The target is the flagellar protein FlbD from Actinomycetes.

Target sequence: MIIVTRLNDTQFAINPDLIERIHANPDTTLIMVDGANFIVTETMAEVIERIASYRAHVIALAYDTQGEEIPRGPRKL

Starting nanobody, numbered sequentially along the chain: DVQLVESGGGLVQPGGSLRLSCAASGFTSSITFMGWFRQAPGKEREFIGAILSLSGSTFYAVSVKGRFTISRDNSKNTLYLQMNSLRPEDTAVYYCAAETIDIETLTFSTYWGQGTLVTVSS

Predicted starting complex, target first:
């Protein structure tokens, strides 16, 4: 899950695995695999970095043997 | 072709320091993060730390926090790992990793280097 912000400054969590496309024109639009659209205040680059950070932490958790209680995401390479 | 080539491994005494380098070449997609992993003999590969490309934010495994520092030189397309206060349990093959995104397909790919051996021993 990543947190993004609507144009009215309210936040919501989104599953990045369900994002099909990201458009920037001029607002950033997240187009979901089910056809839903969300307009967010974050730039395309910021959304991509939040997805990348999420993926990096999932990989870190998968390789951490310290007995973490962190929720498991999808299995990664 | 995409390549990650680690260097700087060697033999060092306990309490010593080493700086590892990872040269990245051939990348056509945007790199979203780079990171370091290690694998000791007979053990599973272990996360060390990562750096996010846009913000430069770093995060580390608990076992190395405060002793290891990740940095990146974009002018040389090189990732570094500064290792201080080395211990015998830090002995491992150290791997560089990079993640890319293809923005047109929203597809992420992970790439690994060949590894460089670090031995911490008297």
């Amino acid at each position: 899950m990543i947190i993004v912000t609507r144009l009215n400054d309210t936040q919501f969590a989104i599953n990045p695995d369900l994002i099909e496309r990201i458009h920037a024109n001029p607002d950033t639009t997240l187009i979901m695999v089910d056809g839903a659209n969300f307009i967010v205040t974050e730039t395309m680059a910021e959304v991509i970095e939040r997805i990348a950070s999420y993926r990096a932490h999932v990989i870190a958790l998968a390789y951490d043997t310290q007995g973490e209680e962190i929720p498991r995401g999808p299995r990664k390479l | 072709d995409v390549q990650l080539v680690e260097s700087g491994g060697g033999l060092v005494q306990p309490g010593g320091s080493l700086r590892l380098s990872c040269a990245a070449s051939g990348f056509t997609s945007s790199i979203t993060f780079m990171g370091w992993f290690r694998q000791a003999p007979g053990k599973e590969r272990e996360f060390i730390g990562a750096i996010l490309s846009l913000s430069g934010s770093t995060f580390y495994a608990v076992s190395v926090k405060g002793r290891f520092t990740i940095s990146r030189d974009n002018s040389k397309n090189t990732l570094y790992l500064q290792m201080n206060s080395l211990r015998p349990e830090d002995t491992a093959v150290y791997y560089c990793a990079a993640e890319t995104i293809d923005i047109e397909t929203l597809t992420f790919s992970t790439y690994w280097g060949q590894g460089t051996l670090v031995t911490v021993s008297s």

None of these binders has been made or assayed; all structures and binding effects are predictions.

## Design 1: two hydrophobic side chains

The binder replacements are Phe33 to Leu in CDR1 and Ile101 to Leu in CDR3. In the starting nanobody, the first reference, Phe33 rests on target Ala56 and Ile59, and Ile101 on target Ile48. Predicted binding goes down. The variant cannot be placed reliably on FlbD, and neither replacement can be singled out.

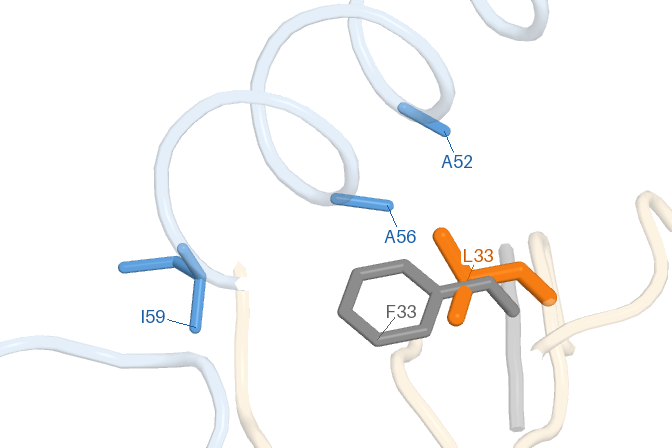
Phe33 to Leu, old side chain gray and new orange, with target Ala52, Ala56 and Ile59 in blue. In every panel, a dashed line is a polar contact in that particular model; the text goes by what most predictions agree on, which may be fewer bonds.

## Design 2: a charge in CDR2

Phe59 to Arg replaces a binder ring lying against target Ala56 and His57. In the model, this leaves the nanobody far worse at binding. No dependable pose emerges; a flexible, charged chain is probably a poor cover for this helical surface.

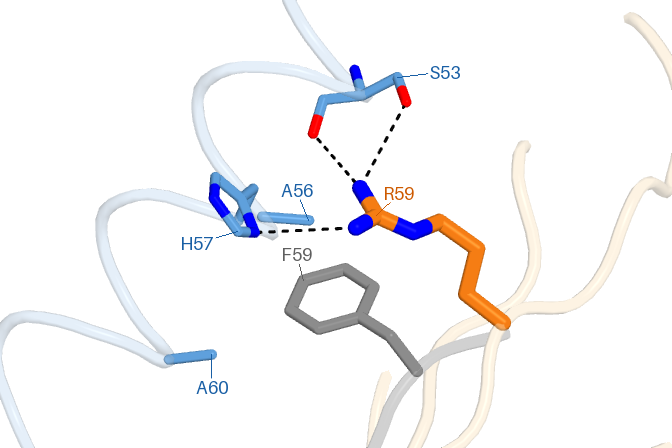
Phe59 to Arg beside target Ser53, Ala56, His57 and Ala60.

## Design 3: smaller residues in CDR2

Ser55 to Gly accompanies Phe59 to Val. Binder Ser55 hydrogen-bonds to target Glu49 through both backbone and side chain, while Phe59 covers target Ala56 and His57. The variant is predicted to associate much less readily than the reference. Its placement is uncertain, but losing a hydroxyl and a ring plausibly costs both polar and nonpolar contact.

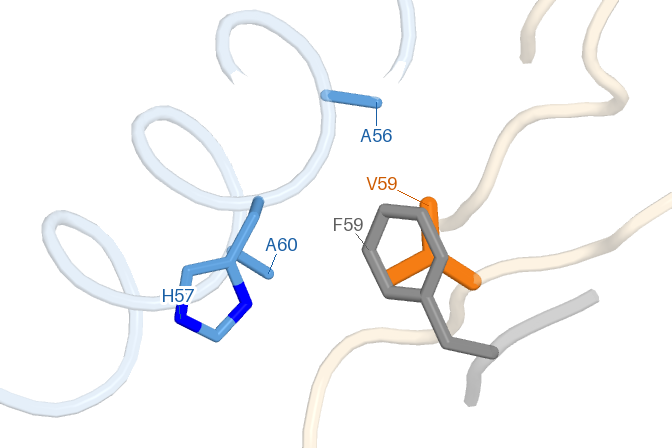
Phe59 to Val beside target Ala56, His57 and Ala60.

## Design 4: proline at position 55

Ser55 to Pro alters only the serine that bonds to target Glu49. Computed binding falls far short of the reference, with no reliable pose. Proline has neither a hydroxyl nor a backbone NH to offer a carboxylate, and its ring may also distort the loop.

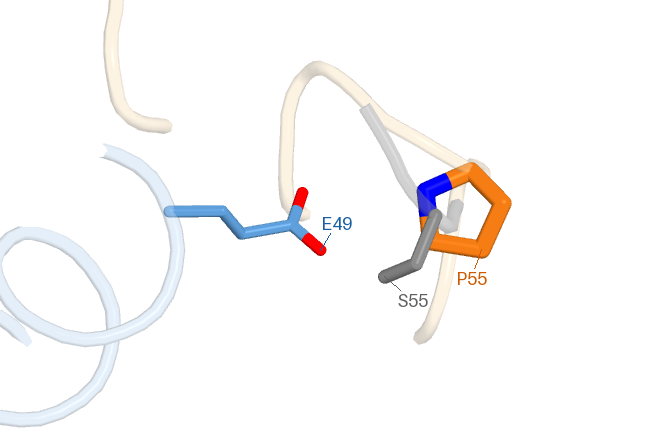
Ser55 to Pro, overlaid on the reference pose, with target Glu49.

## Design 5: positions 33 and 110

Phe33 to Trp enlarges the ring on target Ala56 and Ile59, and Thr110 to Ile changes a residue with no persistent target contact. Predicted affinity improves, and this design becomes the reference. Trp33 keeps both partners and adds target Ala52, while Ile110 grazes target Ile59. Broader nonpolar coverage of the helix may explain the gain, though the two contributions are not separated.

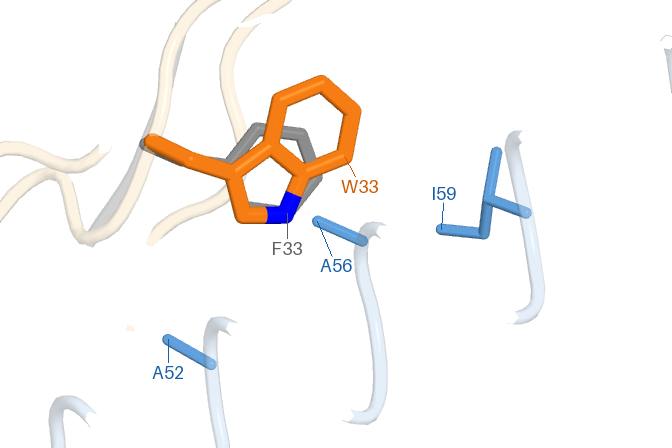
Phe33 to Trp beside target Ala52, Ala56 and Ile59.

## Design 6: two tyrosines and a lysine

The replacements are Thr32 to Tyr, Leu52 to Tyr and Ser55 to Lys. Thr32 touches target Ala52, Leu52 lies on target Glu49 and Ser53, and Ser55 bonds to that same glutamate. Modelled binding drops sharply. No pose is trustworthy; three larger side chains may crowd a closely fitting surface.

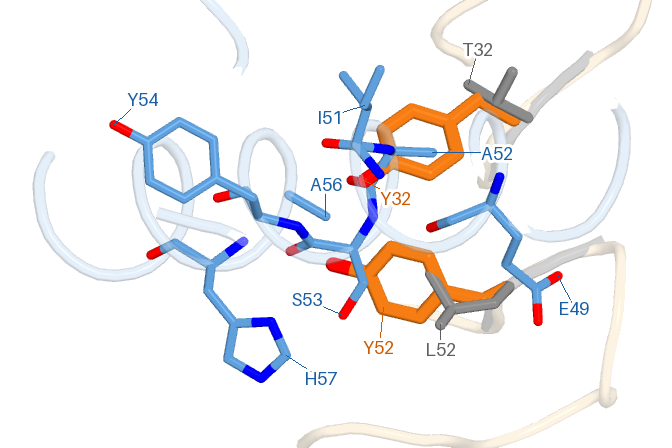
Thr32 to Tyr and Leu52 to Tyr, overlaid on the reference pose, near target Glu49, Ala52 and Ser53.

## Design 7: threonine at position 59

Phe59 to Thr puts a small polar residue where the ring meets target Ala56 and His57. In the model, the nanobody appears worse at binding. Thr59 makes no lasting contact, which suggests that it is too short to reach the helix.

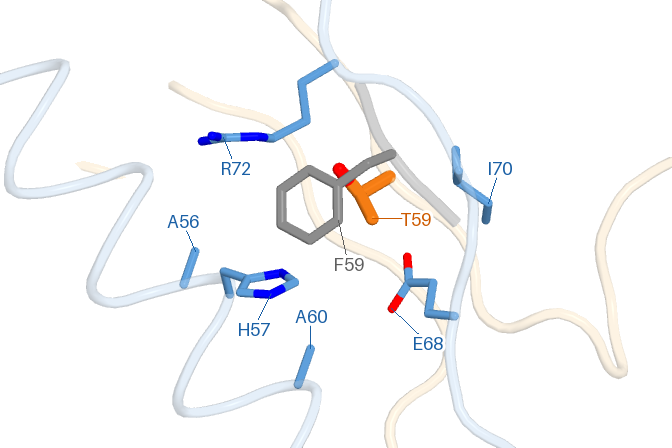
Phe59 to Thr with target Ala56, His57 and Ala60.

## Design 8: rings in CDR2 and CDR3

Leu54 to His joins Ile101 to Trp and Phe108 to Trp. The original residues touch, respectively, target Ala45 and Glu49, target Ile48, and target Ile51 and Arg55. The variant underperforms the reference in predicted binding.

His54 keeps the backbone hydrogen bond to target Glu49 but leaves Ala45. Both tryptophans retain the old partners, and Trp108 adds target Ala52. However, binder Ile103 loses target Ile48, and Leu106 loses target Ile19 and Ile22, so the added bulk may displace neighbouring parts of CDR3.

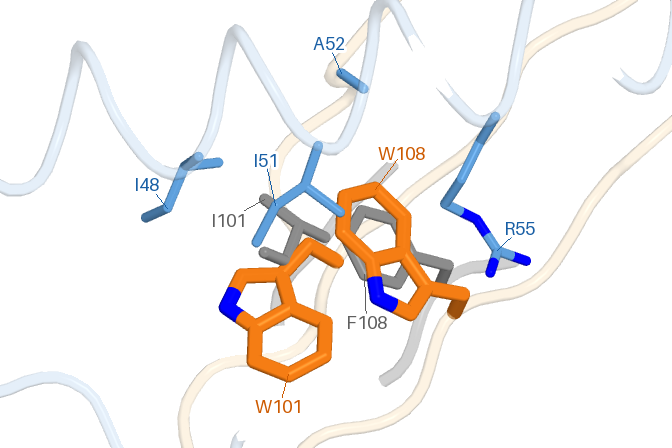
Phe108 to Trp and Ile101 to Trp beside target Ile48, Ile51, Ala52 and Arg55.

## Design 9: valine and asparagine

Trp33 to Val and Phe59 to Asn remove rings that together cover target Ala52, Ala56, His57 and Ile59. Expected affinity is severely compromised. The model finds no convincing arrangement, perhaps because the shorter residues leave too much of the helix uncovered.

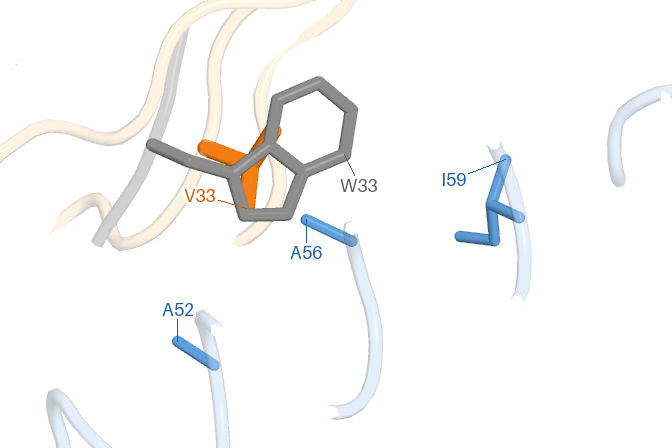
Trp33 to Val beside target Ala52, Ala56 and Ile59.

## Design 10: a replacement in each loop

Trp33 to His and Phe59 to Gln change the same helix-facing rings, while Leu106 to Tyr alters the residue lying along target Ile19, Glu20, Arg21 and Ile22. Predicted binding is far below the reference. The pose is unresolved; greater polarity at these packing positions is a possible cause.

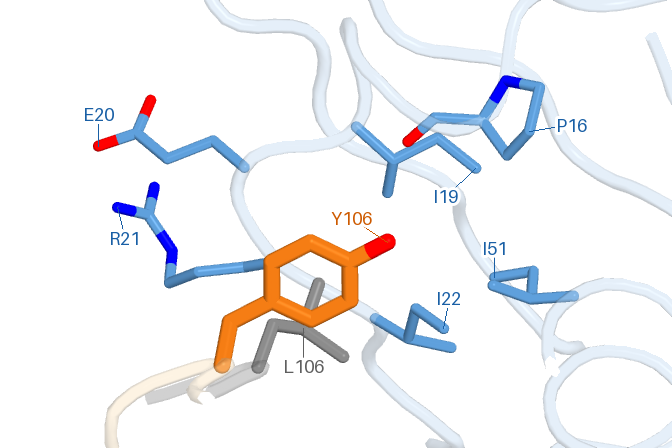
Leu106 to Tyr, overlaid on the reference pose, near target Ile19 through Ile22.

## Design 11: redistributing bulk

The replacements are Thr32 to Trp, Trp33 to Phe and Phe108 to Trp. Thr32 and Trp33 share target Ala52, Trp33 also covers target Ala56 and Ile59, and Phe108 meets target Ile51 and Arg55. The modelled nanobody is much worse at binding and has no reliable placement. Crowding at position 32 is plausible, but is not isolated here.

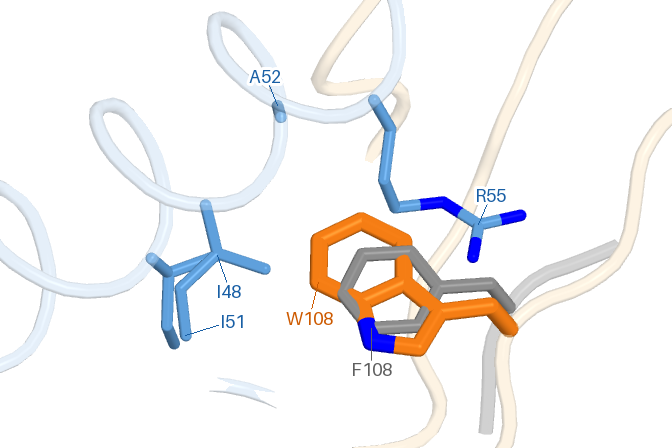
Phe108 to Trp beside target Ile48, Ile51, Ala52 and Arg55.

## Design 12: glutamine at position 106

Leu106 to Gln puts an amide where the binder rests on target Ile19 through Ile22. The variant is predicted to associate less readily than the reference. Gln106 only brushes target Glu20 and Arg21, the pose shifts, and binder Ile101 and Ile103 both lose target Ile48. The leucine probably acts as a hydrophobic anchor for the loop.

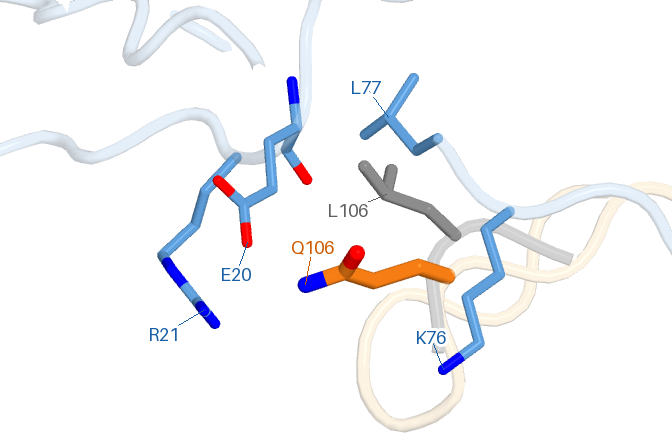
Leu106 to Gln near target Glu20 and Arg21, with the reference binder overlaid on the new pose.

## Design 13: three polar positions

The binder receives Ser53 to Arg, Ser55 to His and Glu99 to Asp. Its Ser53 skims target Glu49, Ser55 bonds to that residue, and Glu99 forms a salt bridge with target Arg55. The variant outperforms the reference in computed binding and takes its place.

His55 keeps the backbone bond to target Glu49, lies against it, and gains a hydrogen bond to target Glu46. Arg53 remains marginal, Asp99 preserves the salt bridge, and Phe59 now also reaches target Ala60. Histidine's reach across both glutamates may help, but credit belongs to the set.

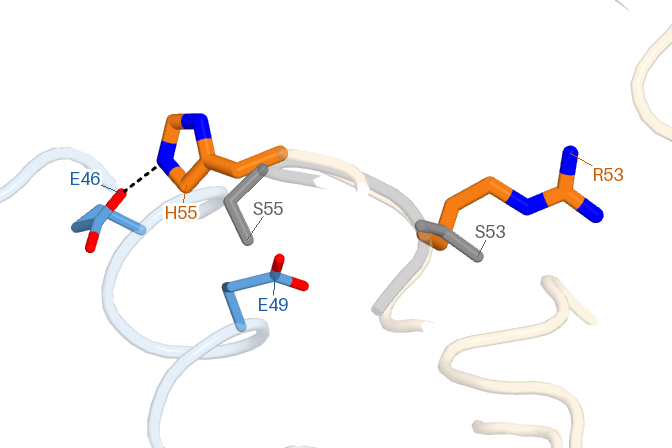
Binder Ser55 to His and Ser53 to Arg beside target Glu46 and Glu49.

## Design 14: rearranging charges

Leu54 to Arg comes with His55 to Asp and Asp99 to Trp. Between them, Leu54 and His55 engage target Ala45, Glu46 and Glu49, while Asp99 pairs with target Arg55. Predicted affinity is greatly reduced, and no pose is dependable. Asp55 would probably be repelled by the glutamates, and Trp99 cannot form a salt bridge.

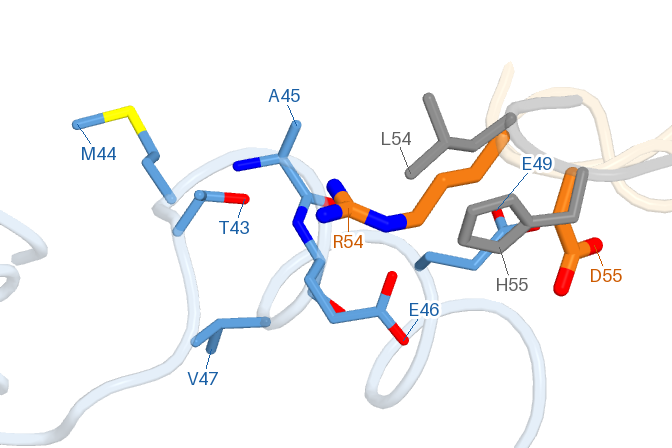
Leu54 to Arg and His55 to Asp, overlaid on the reference pose, near target Ala45, Glu46 and Glu49.

## Design 15: aspartate in CDR1

Ser29 to Asp changes a binder residue with no regular partner on FlbD. Predicted binding goes up, making this the new reference. Asp29 has no regular partner either, so the contacts do not explain the gain.

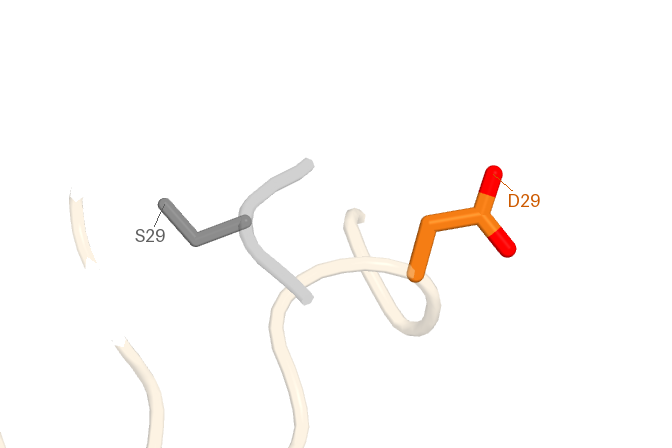
Ser29 to Asp, with the earlier binder overlaid on the new pose and no target residue close enough to draw.

## Design 16: arginine in a new background

Phe59 to Arg recurs, with the ring now covering target Ala56, His57 and Ala60. In the model, it leaves the nanobody far worse at binding. Arg59 touches and hydrogen-bonds to target His57 but loses both alanines. The new bond apparently cannot repay the lost nonpolar packing.

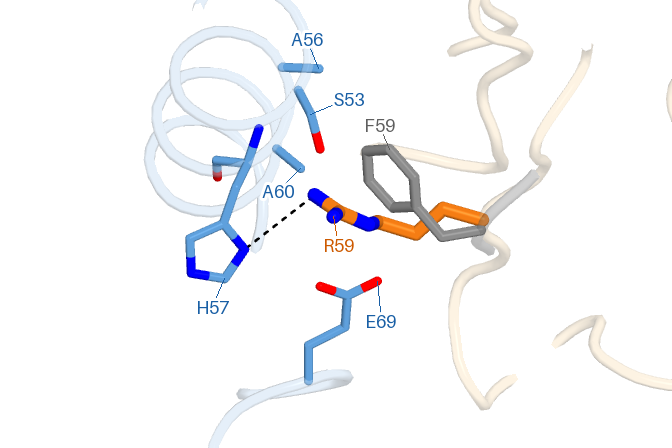
Phe59 to Arg with target Ser53, Ala56, His57 and Ala60.

## Design 17: a ring at position 32

Thr32 to Phe enlarges the binder residue that meets target Ala52. The variant is expected to associate far less readily than the reference, and its pose is uncertain. Together with the earlier tyrosine and tryptophan variants, this suggests too little room for an aromatic ring.

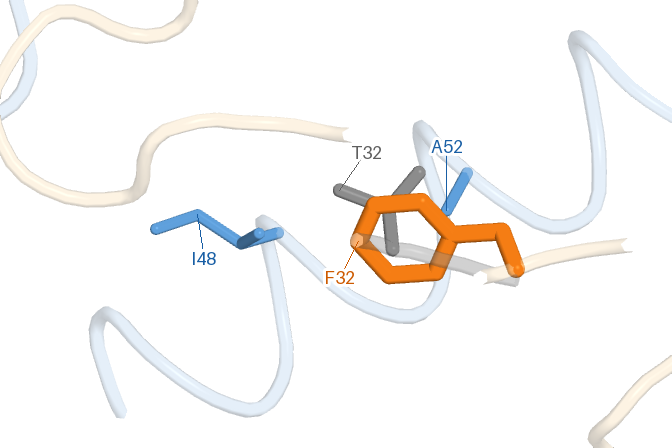
Thr32 to Phe beside target Ile48 and Ala52.

## Design 18: phenylalanine at position 33

Trp33 to Phe restores the original ring where tryptophan covers target Ala52, Ala56 and Ile59. Predicted binding roughly parallels the reference, which keeps Trp33. Phe33 touches target Arg55, Ala56 and Ile59; binder Leu52 takes over target Ala52 from Thr32, and Ile110 loses target Ile59. Either ring seems adequate here, which cautions against crediting tryptophan alone for design 5.

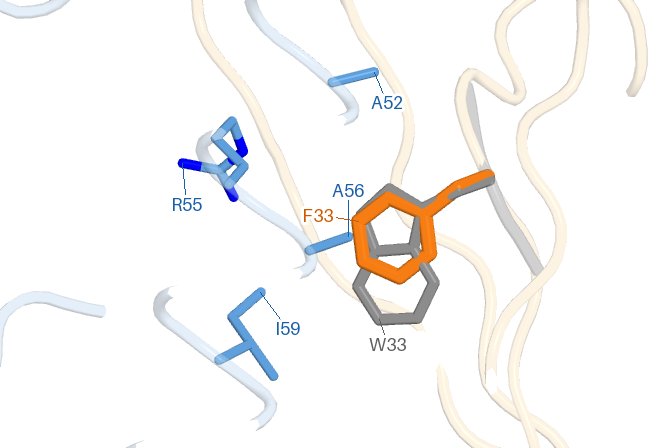
Trp33 to Phe beside target Ala52, Arg55, Ala56 and Ile59.

## Design 19: positions 59 and 109

Phe59 to Tyr adds a hydroxyl to the ring on target Ala56, His57 and Ala60, and Ser109 to Arg changes a residue without a stable target contact. Computed affinity is heavily compromised. Tyr59 keeps target His57 and hydrogen-bonds to target Ser53 but leaves both alanines, while Arg109 finds no steady partner. The hydroxyl may draw the ring out of position, although an effect of Arg109 cannot be excluded.

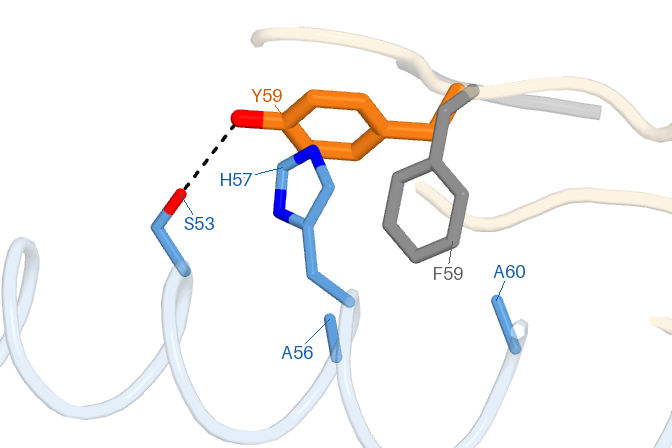
Phe59 to Tyr beside target Ser53, Ala56, His57 and Ala60.

## What FlbD asks of a binder

The best overall is design 15, carrying Ser29 to Asp, Phe33 to Trp, Ser53 to Arg, Ser55 to His, Glu99 to Asp and Thr110 to Ile. Its predicted binding is far better than that of the starting nanobody, and its interface is modelled with moderate confidence.

Final sequence: DVQLVESGGGLVQPGGSLRLSCAASGFTDSITWMGWFRQAPGKEREFIGAILRLHGSTFYAVSVKGRFTISRDNSKNTLYLQMNSLRPEDTAVYYCAADTIDIETLTFSIYWGQGTLVTVSS

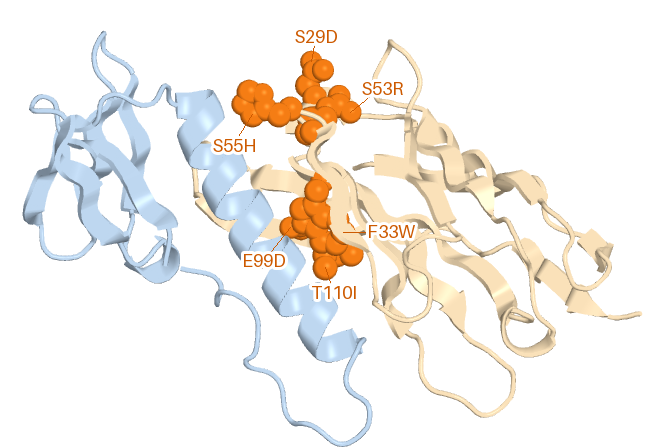
The final complex, with FlbD pale blue, the binder pale orange and side chains that differ from the start as orange spheres.

The predictions favor nonpolar coverage of the target helix from Ile48 to Tyr63. Binder position 59 prefers phenylalanine to every alternative tried, position 33 accepts tryptophan or phenylalanine, and position 32 does best with its small threonine. In CDR3, Ile101, Ile103 and Phe108 fit the helix, while hydrophobic Leu106 holds target Ile19 through Ile22. Framework Phe37, Arg45 and Phe47 gather around target Tyr63, though no design probes them.

The favored polar arrangement has binder Leu54 and His55 making backbone hydrogen bonds to target Glu49, His55 reaching target Glu46, and an acid at binder position 99 pairing with target Arg55. Binder Asp29 is also favored, without an evident contact.

The predictions argue against proline at binder position 55, aromatic bulk at 32, paired tryptophans at 101 and 108, and polar residues at 59 or 106, even when the replacement offers a new hydrogen bond.